# Nanobody edits against a GrlR family regulatory protein

A glutamate on one strand of this target offers a negative charge to whatever docks beside it, and the starting nanobody meets it with an arginine. Around that pair lies a mixed surface of strands and loops, with aromatic rings, histidines and polar side chains. The target is a GrlR family regulatory protein from *Pantoea*, and the sequence shown may be one domain of it.

Target sequence: MKDGLYVANFQSNNKGLGSGTVLVRNDAINGGDYAYYYQGRVLGAELRLRVKQYNRNALSIFGPLNDFHLILSINEHESNGYFLEGYVEEHPSFHLQVIAKKVSEIIV

Starting nanobody: QVQLVESGGGLVRTGGSLRLSCAASGSISKNLIFKWYRQAPGLQREWIATIFPRRKPVYASSVEGRFTGSRENEETVYLYLNNLEPEDTAVYYCEVFDFGSGQHYWGQGTQVTVSS

Here is the predicted structure of the unmutated complex.
Amino acid sequence: MKDGLYVANFQSNNKGLGSGTVLVRNDAINGGDYAYYYQGRVLGAELRLRVKQYNRNALSIFGPLNDFHLILSINEHESNGYFLEGYVEEHPSFHLQVIAKKVSEIIV
Amino acid sequence: QVQLVESGGGLVRTGGSLRLSCAASGSISKNLIFKWYRQAPGLQREWIATIFPRRKPVYASSVEGRFTGSRENEETVYLYLNNLEPEDTAVYYCEVFDFGSGQHYWGQGTQVTVSS
Repeated sequence: MKDGLYVANFQSNNKGLGSGTVLVRNDAINGGDYAYYYQGRVLGAELRLRVKQYNRNALSIFGPLNDFHLILSINEHESNGYFLEGYVEEHPSFHLQVIAKKVSEIIV
Repeated sequence: QVQLVESGGGLVRTGGSLRLSCAASGSISKNLIFKWYRQAPGLQREWIATIFPRRKPVYASSVEGRFTGSRENEETVYLYLNNLEPEDTAVYYCEVFDFGSGQHYWGQGTQVTVSS
């Protein structure tokens, strides 16, 4: 994935909709939303992302899951974005799709 | 608004193979995720495979290595059932999640019977 600041919109097969912000730098991904933070690395055409709940009062599209991993394939989407799709590593029947759009460069 | 039709079920002997198909029609999006489930008599429906638009399929551990999913196009997927055992006897269902509508669609199921 190209370095940048992204807004990610995601939908799971369990009716969940969500949005988050991520930073991509040197194949490292760090980000979060109002309920979870995310940390991971890009490895080739795939991303393994740890997702951990920090806000126990927020309802989540991931239900009772509070510390898990996403396995996502990375596909280019339009000129400035990515389409990602995959599953929860700990619960492989739980799948999601993500549209990530670059909104800015990173400040270093 | 999506309609699903499974086919390819039948009677097969232990060690045999079948190819199931699932065909979607109606308002078809490009990002359909197809899932295969099965339900044996008296048991809960079991997820067995997910076939994504762009990544390789994911399988339940109970069928991994024996079953292979593939996608022909936006509307049609297959499930290849190999080295079948009597325990694989079930009605096999496909399910589609349409990201655009946020709706789940189910087929009617196709019977697979594995005899000893």

Numbering runs sequentially along each chain, not by an antibody scheme. The structures and the outcomes below are all computed; none comes from an experiment.

The glutamate is target E46, and its partner is nanobody R55 in CDR2. Beside R55, nanobody R54 lies against target N75 and F83, F52 covers E85, G86 and H95, and V58 touches Y87. From CDR1, I33 rests on target H95 and Q97, while K35 hydrogen-bonds to H95 and to the backbone of S93. In CDR3, F97 and F99 reach target Q11, and H104 hydrogen-bonds to the backbone of N13. This design is the first template, and each edit is judged against the template of the moment.

## Trial 1: F52L and F97N

F52L in CDR2 and F97N in CDR3 are made together, and predicted binding is much weaker. The template stays as it is. F52 lies on target E85, G86 and H95, while F97 lies on Q11 and N13. With both edits in place the model finds no dependable docking, so no new contacts can be read. A likely reason is the loss of two aromatic surfaces at once, though the pair doesn't show which loss matters more.

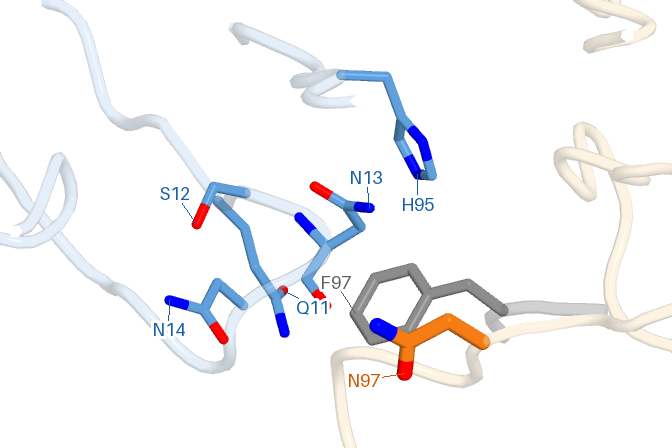
Close-up of F97N near target Q11, N13 and H95, with the old side chain gray, the new one orange and the target blue, the variant being laid onto the earlier design's pose. Throughout, dashed lines are the polar contacts of just the one model drawn; the description keeps to bonds found in a majority of the models.

## Trial 2: K35R

K35R, in CDR1, is predicted to weaken binding severely, and it is not carried forward. The lysine side chain hydrogen-bonds to target H95 and to the backbone of S93, and also lies against H95. Arginine keeps the positive charge, yet the predicted docking becomes unreliable. Charge alone therefore seems not to be enough here; arginine's larger head group may fit poorly.

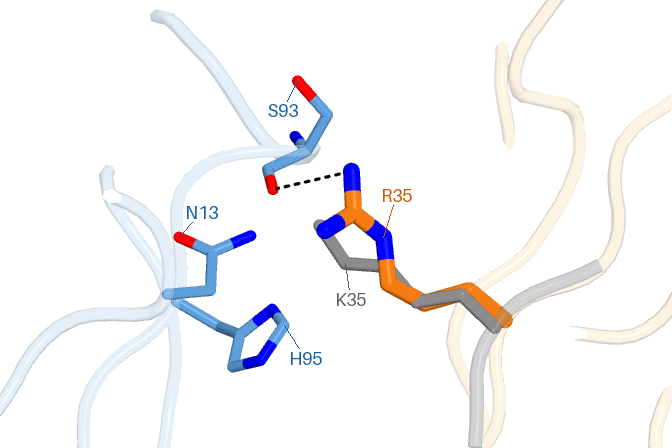
Close-up of K35R near target N13, S93 and H95.

## Trial 3: I33P and T50I

I33P in CDR1 is paired with T50I in CDR2, and the predicted effect is strongly negative. The template is unchanged. I33 is a greasy contact for target H95 and Q97, whereas T50 only grazes H95. The edited design has no trustworthy docked position. Proline offers less hydrophobic surface than isoleucine, which may contribute, but T50I is never tested alone and could share the blame.

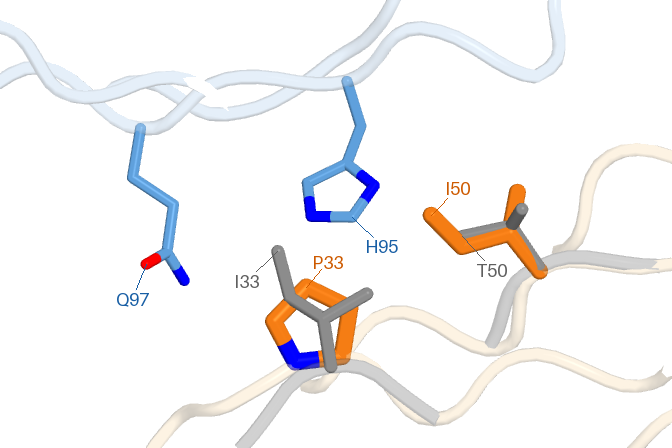
Close-up of I33P and T50I near target H95 and Q97, with the variant laid onto the earlier design's pose.

## Trial 4: V58M

V58M, at the end of CDR2, makes predicted binding far weaker, so valine stays. V58 sits against target Y87. Methionine is also hydrophobic, but the model can't place the edited nanobody with confidence. Since the polarity hardly changes, the likelier problem is size: methionine is longer than valine, and the space near Y87 may not accommodate it.

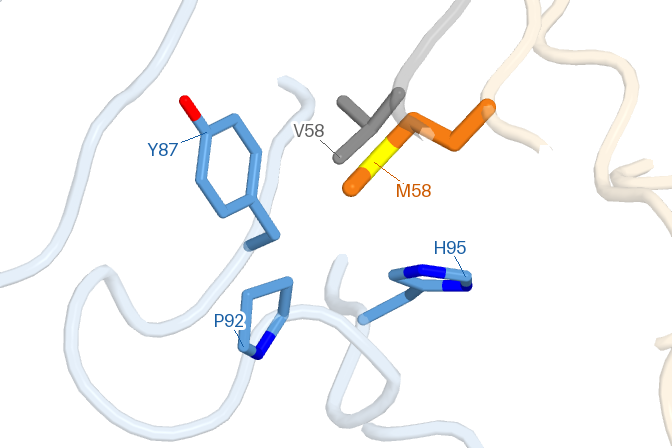
Close-up of V58M near target Y87, P92 and H95.

## Trial 5: N31H and P53A

N31H in CDR1 and P53A in CDR2 are made together, and predicted binding is stronger. Both edits enter the template. H31 keeps what N31 has, a place against target F83 and a backbone hydrogen bond to Q97. At position 53, proline's packing on target E85 gives way to a backbone hydrogen bond from alanine to the same residue. Elsewhere, F97 shifts from N13 to H95, and R55 loses its touch on S73. Alanine's backbone is freer to hydrogen-bond than proline's, which may help, but the gain belongs to the pair.

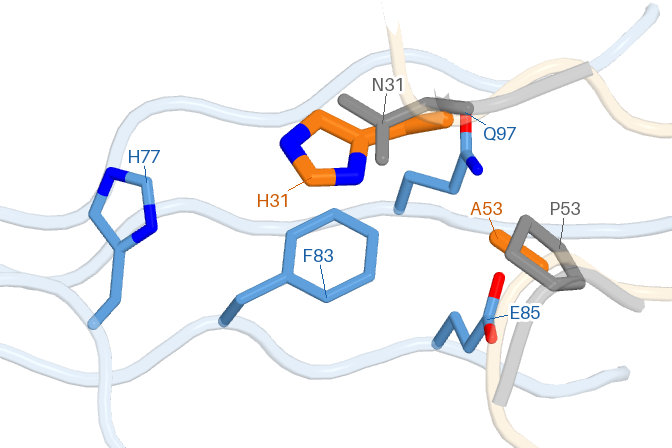
Close-up of N31H and P53A near target H77, F83, E85 and Q97.

## Trial 6: R54H

For R54H, in CDR2, the predicted effect is close to neutral, and the template keeps arginine. R54 lies on target N75 and F83 and makes a backbone hydrogen bond to E85. H54 holds all of these and adds side-chain packing on E85. Next door, R55 regains S73 but loses its own backbone hydrogen bond to E85. These small exchanges may roughly cancel.

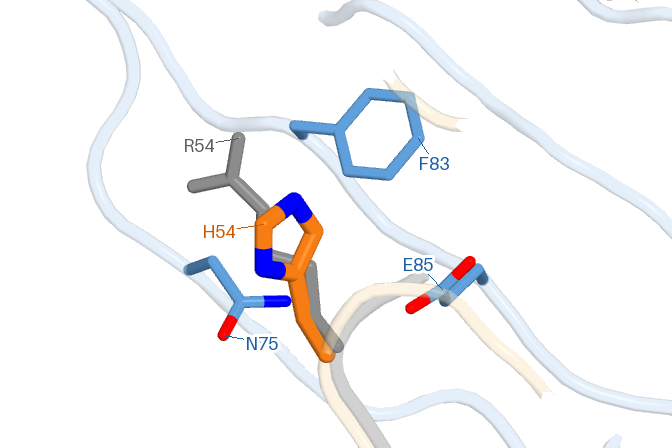
Close-up of R54H near target N75, F83 and E85.

## Trial 7: K35Q and F52K

K35Q in CDR1 and F52K in CDR2 together are predicted to weaken binding drastically, and neither is kept. K35 bonds to target H95 and the S93 backbone; F52 covers E85, G86, Y87 and H95. No reliable docking survives the double edit. It removes a positive charge from one position and puts one in place of an aromatic ring at the other, a plausible double mismatch whose halves can't be separated.

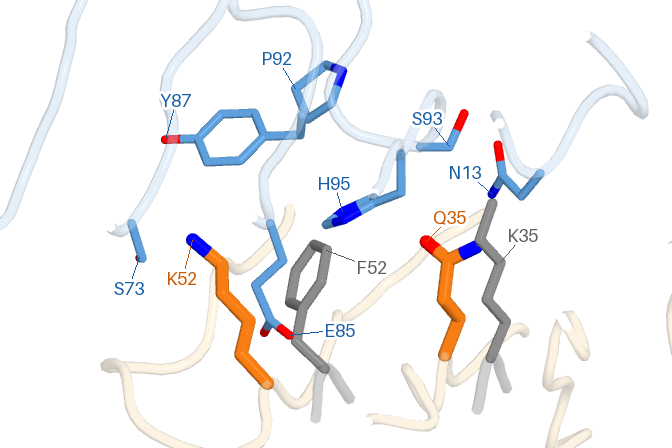
Close-up of F52K and K35Q near target E85, Y87, S93 and H95.

## Trial 8: K35H and F99Y

K35H in CDR1 comes with F99Y in CDR3, and predicted binding drops heavily. The template stands. Besides the K35 contacts already described, F99 packs on target Q11, Q97 and I99 and makes a backbone hydrogen bond to Q11. The model gives no firm placement for the edited design. Histidine is shorter than lysine and may not serve the same partners, but the added hydroxyl of Y99 could also contribute.

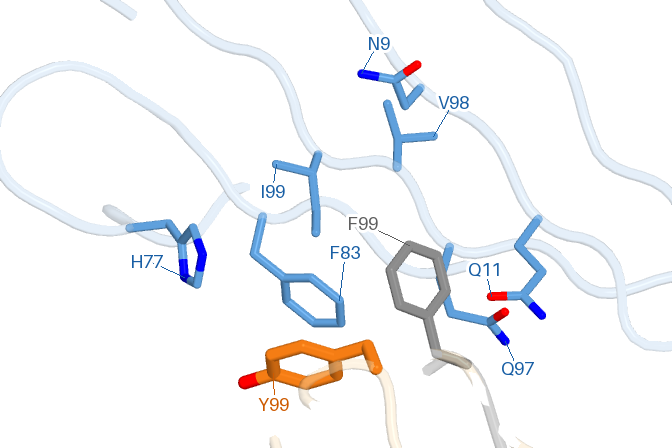
Close-up of F99Y near target Q11, F83, Q97 and I99.

## Trial 9: F99I

F99I, in CDR3, weakens predicted binding, and phenylalanine remains. Nanobody I99 still touches target Q97, but the contacts with Q11 and target I99 are gone, including the backbone hydrogen bond to Q11. H31 also loses both F83 and Q97. Isoleucine is hydrophobic but smaller and not aromatic, so it probably covers too little of this patch.

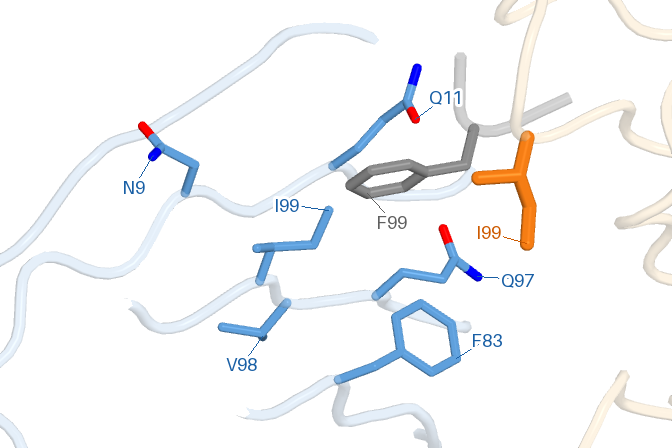
Close-up of F99I near target Q11, F83, Q97 and I99.

## Trial 10: F99A

F99A cuts the same side chain back further, and the predicted effect is strongly negative. It is not adopted. The phenylalanine contacts with target Q11, Q97 and I99 have no readable replacement, because the docking itself is no longer dependable. Alanine leaves almost no hydrophobic surface, which fits a heavier loss than isoleucine's.

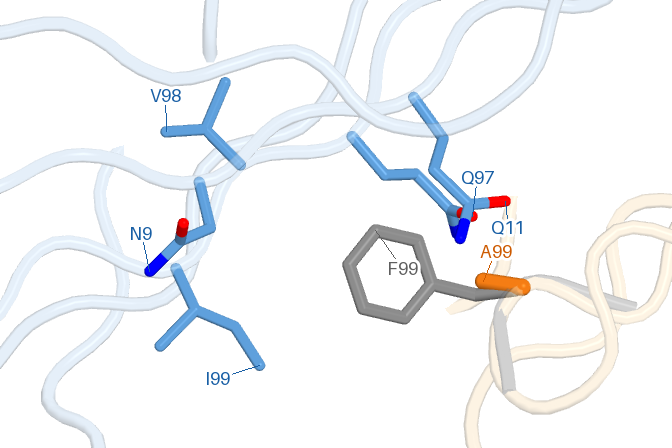
Close-up of F99A near target Q11, Q97 and I99, with the variant laid onto the earlier design's pose.

## Trial 11: R55A

R55A, in CDR2, is predicted to weaken binding, so the arginine stays. R55 forms the salt bridge with target E46, packs on E85 and Y87, and makes a backbone hydrogen bond to E85. A55 keeps the backbone bond and some packing on E85, but loses E46 and Y87. R54 also leaves F83, and F97 leaves H95. The simplest inference is that E46 is left without its opposite charge.

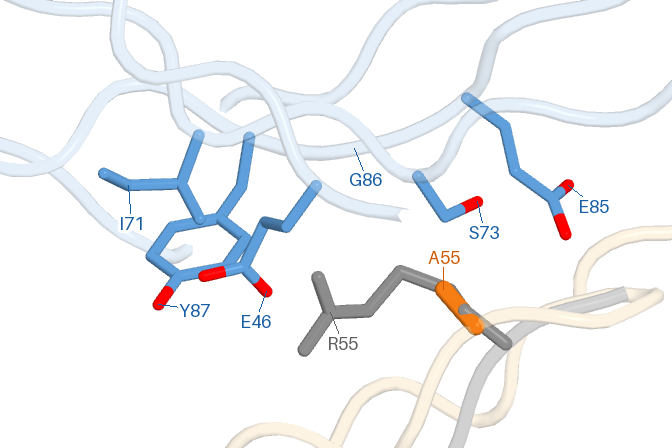
Close-up of R55A near target E46, E85 and Y87.

## Trial 12: A53Y

With A53Y, in CDR2, predicted binding is weaker, and alanine is retained. Y53 keeps the backbone hydrogen bond to target E85, and F97 picks up a contact with S12. The listed contacts therefore don't explain the loss. Tyrosine's bulk may simply be unwelcome, as its ring finds no target partner.

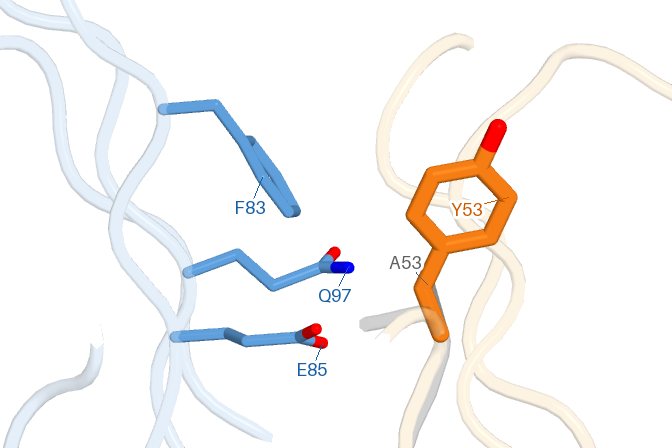
Close-up of A53Y near target F83, E85 and Q97.

## Trial 13: H104N

H104N, in CDR3, is predicted to strengthen binding, and it joins the template. H104 hydrogen-bonds to the backbone of target N13 and packs on that residue; N104 has no lasting contact with the target in this model. The contacts would suggest a loss, so they don't account for the gain.

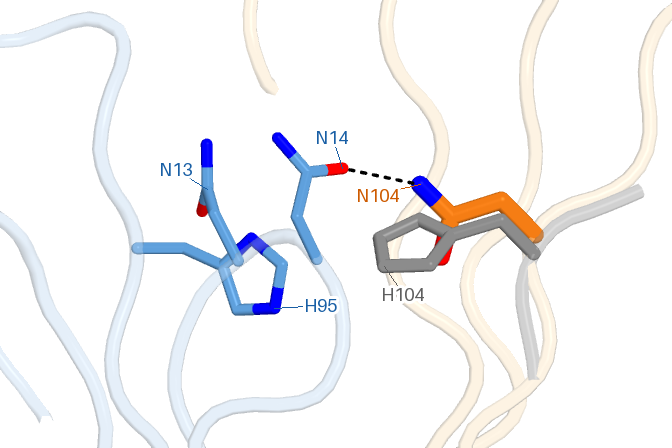
Close-up of H104N near target N13, N14 and H95.

## Trial 14: R54H

R54H returns, now alongside N104, and this time predicted binding is much weaker. Arginine stays. R54 again begins on target N75 and F83 with a backbone hydrogen bond to E85, but the edited design has no settled docking. The same edit is nearly neutral in the earlier template. The contacts don't reveal why the background matters so much.

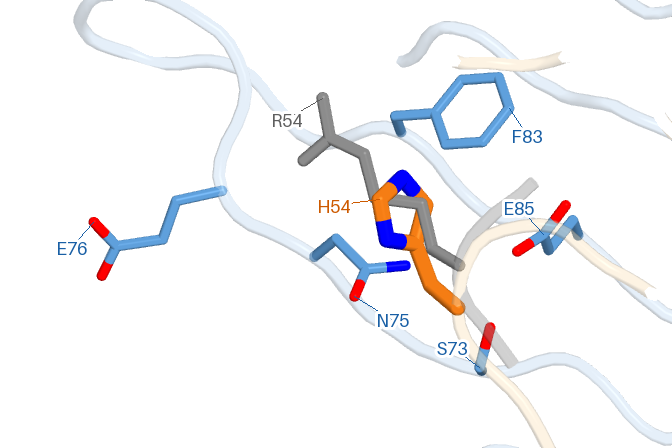
Close-up of R54H near target N75, F83 and E85.

## Trial 15: R54Y

R54Y gives a strongly negative predicted effect, and the template is unchanged. The arginine's contacts with target N75, F83 and E85 can't be traced into the variant, whose position is uncertain. Tyrosine could in principle stack on F83, but it lacks arginine's positive charge, which may matter beside E85.

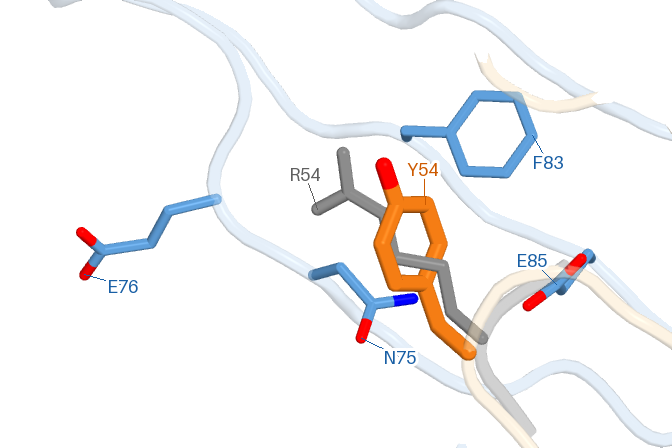
Close-up of R54Y near target N75, F83 and E85.

## Trial 16: D98V

D98V, in CDR3, strengthens predicted binding and enters the template. D98 has no steady contact with the target. V98 only grazes Q11, while neighboring G100 gains a backbone hydrogen bond to that same residue. Replacing an unpartnered charge with a small hydrophobic side chain may suit this spot, though the direct contact is slight.

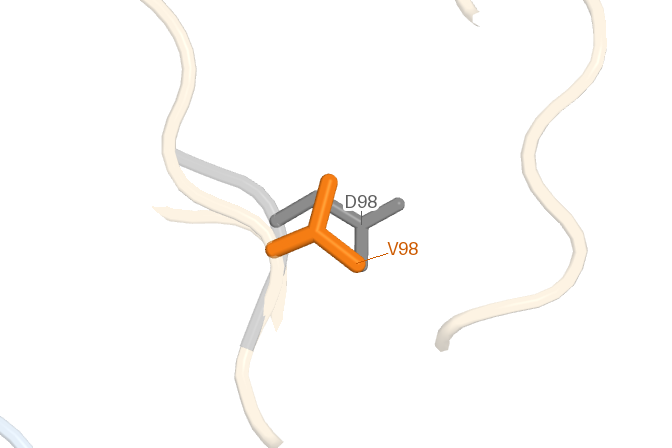
Close-up of D98V, where no target residue is close enough to be drawn.

## The resulting design

The best design carries N31H, P53A, D98V and H104N, and its predicted binding is far stronger than the starting nanobody's. Its modelled interface is confident. N104 now hydrogen-bonds to target K15, a contact absent when that edit first appears.

Final nanobody: QVQLVESGGGLVRTGGSLRLSCAASGSISKHLIFKWYRQAPGLQREWIATIFARRKPVYASSVEGRFTGSRENEETVYLYLNNLEPEDTAVYYCEVFVFGSGQNYWGQGTQVTVSS

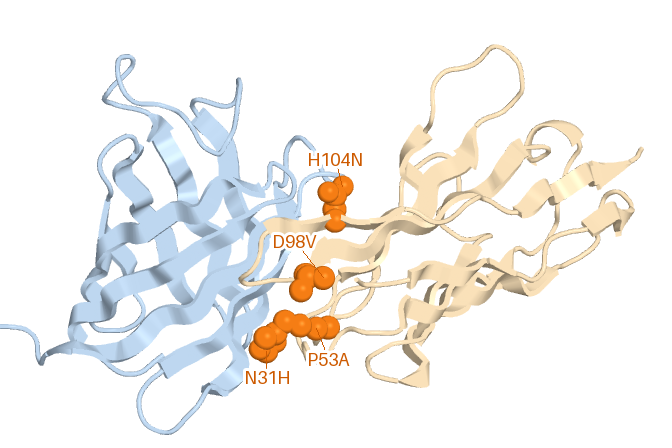
The whole final complex, with the target pale blue, the nanobody pale orange, and the side chains that differ from the start shown as orange spheres.

## What this target wants from a binder

The predictions favor a positive charge facing target E46: R55 supplies it, and alanine there costs binding. They also favor lysine at position 35, near H95 and S93. Arginine fails there on its own, while glutamine and histidine fail only in company with other edits.

Against target Q11, Q97 and I99, position 99 favors a full-sized aromatic. Isoleucine is weaker and alanine much weaker; tyrosine is untested by itself. Hydrophobic side chains at 33 and 52 look sensible against H95 and its neighbors, and so does F97, but the evidence for all three comes from paired edits.

Position 58, beside Y87, favors compact valine over longer methionine. Position 54 favors arginine: tyrosine is much worse, and histidine ranges from neutral to much worse with the template. At 53, alanine is preferred to bulky tyrosine, though its advantage over proline is tied to N31H.

In CDR3, the predictions favor valine over aspartate at 98 and asparagine over histidine at 104, the latter for reasons the contacts leave open. What they advise against is trimming F99, removing the charge at R55, or swapping K35 for another positive side chain on the assumption that charge alone will do.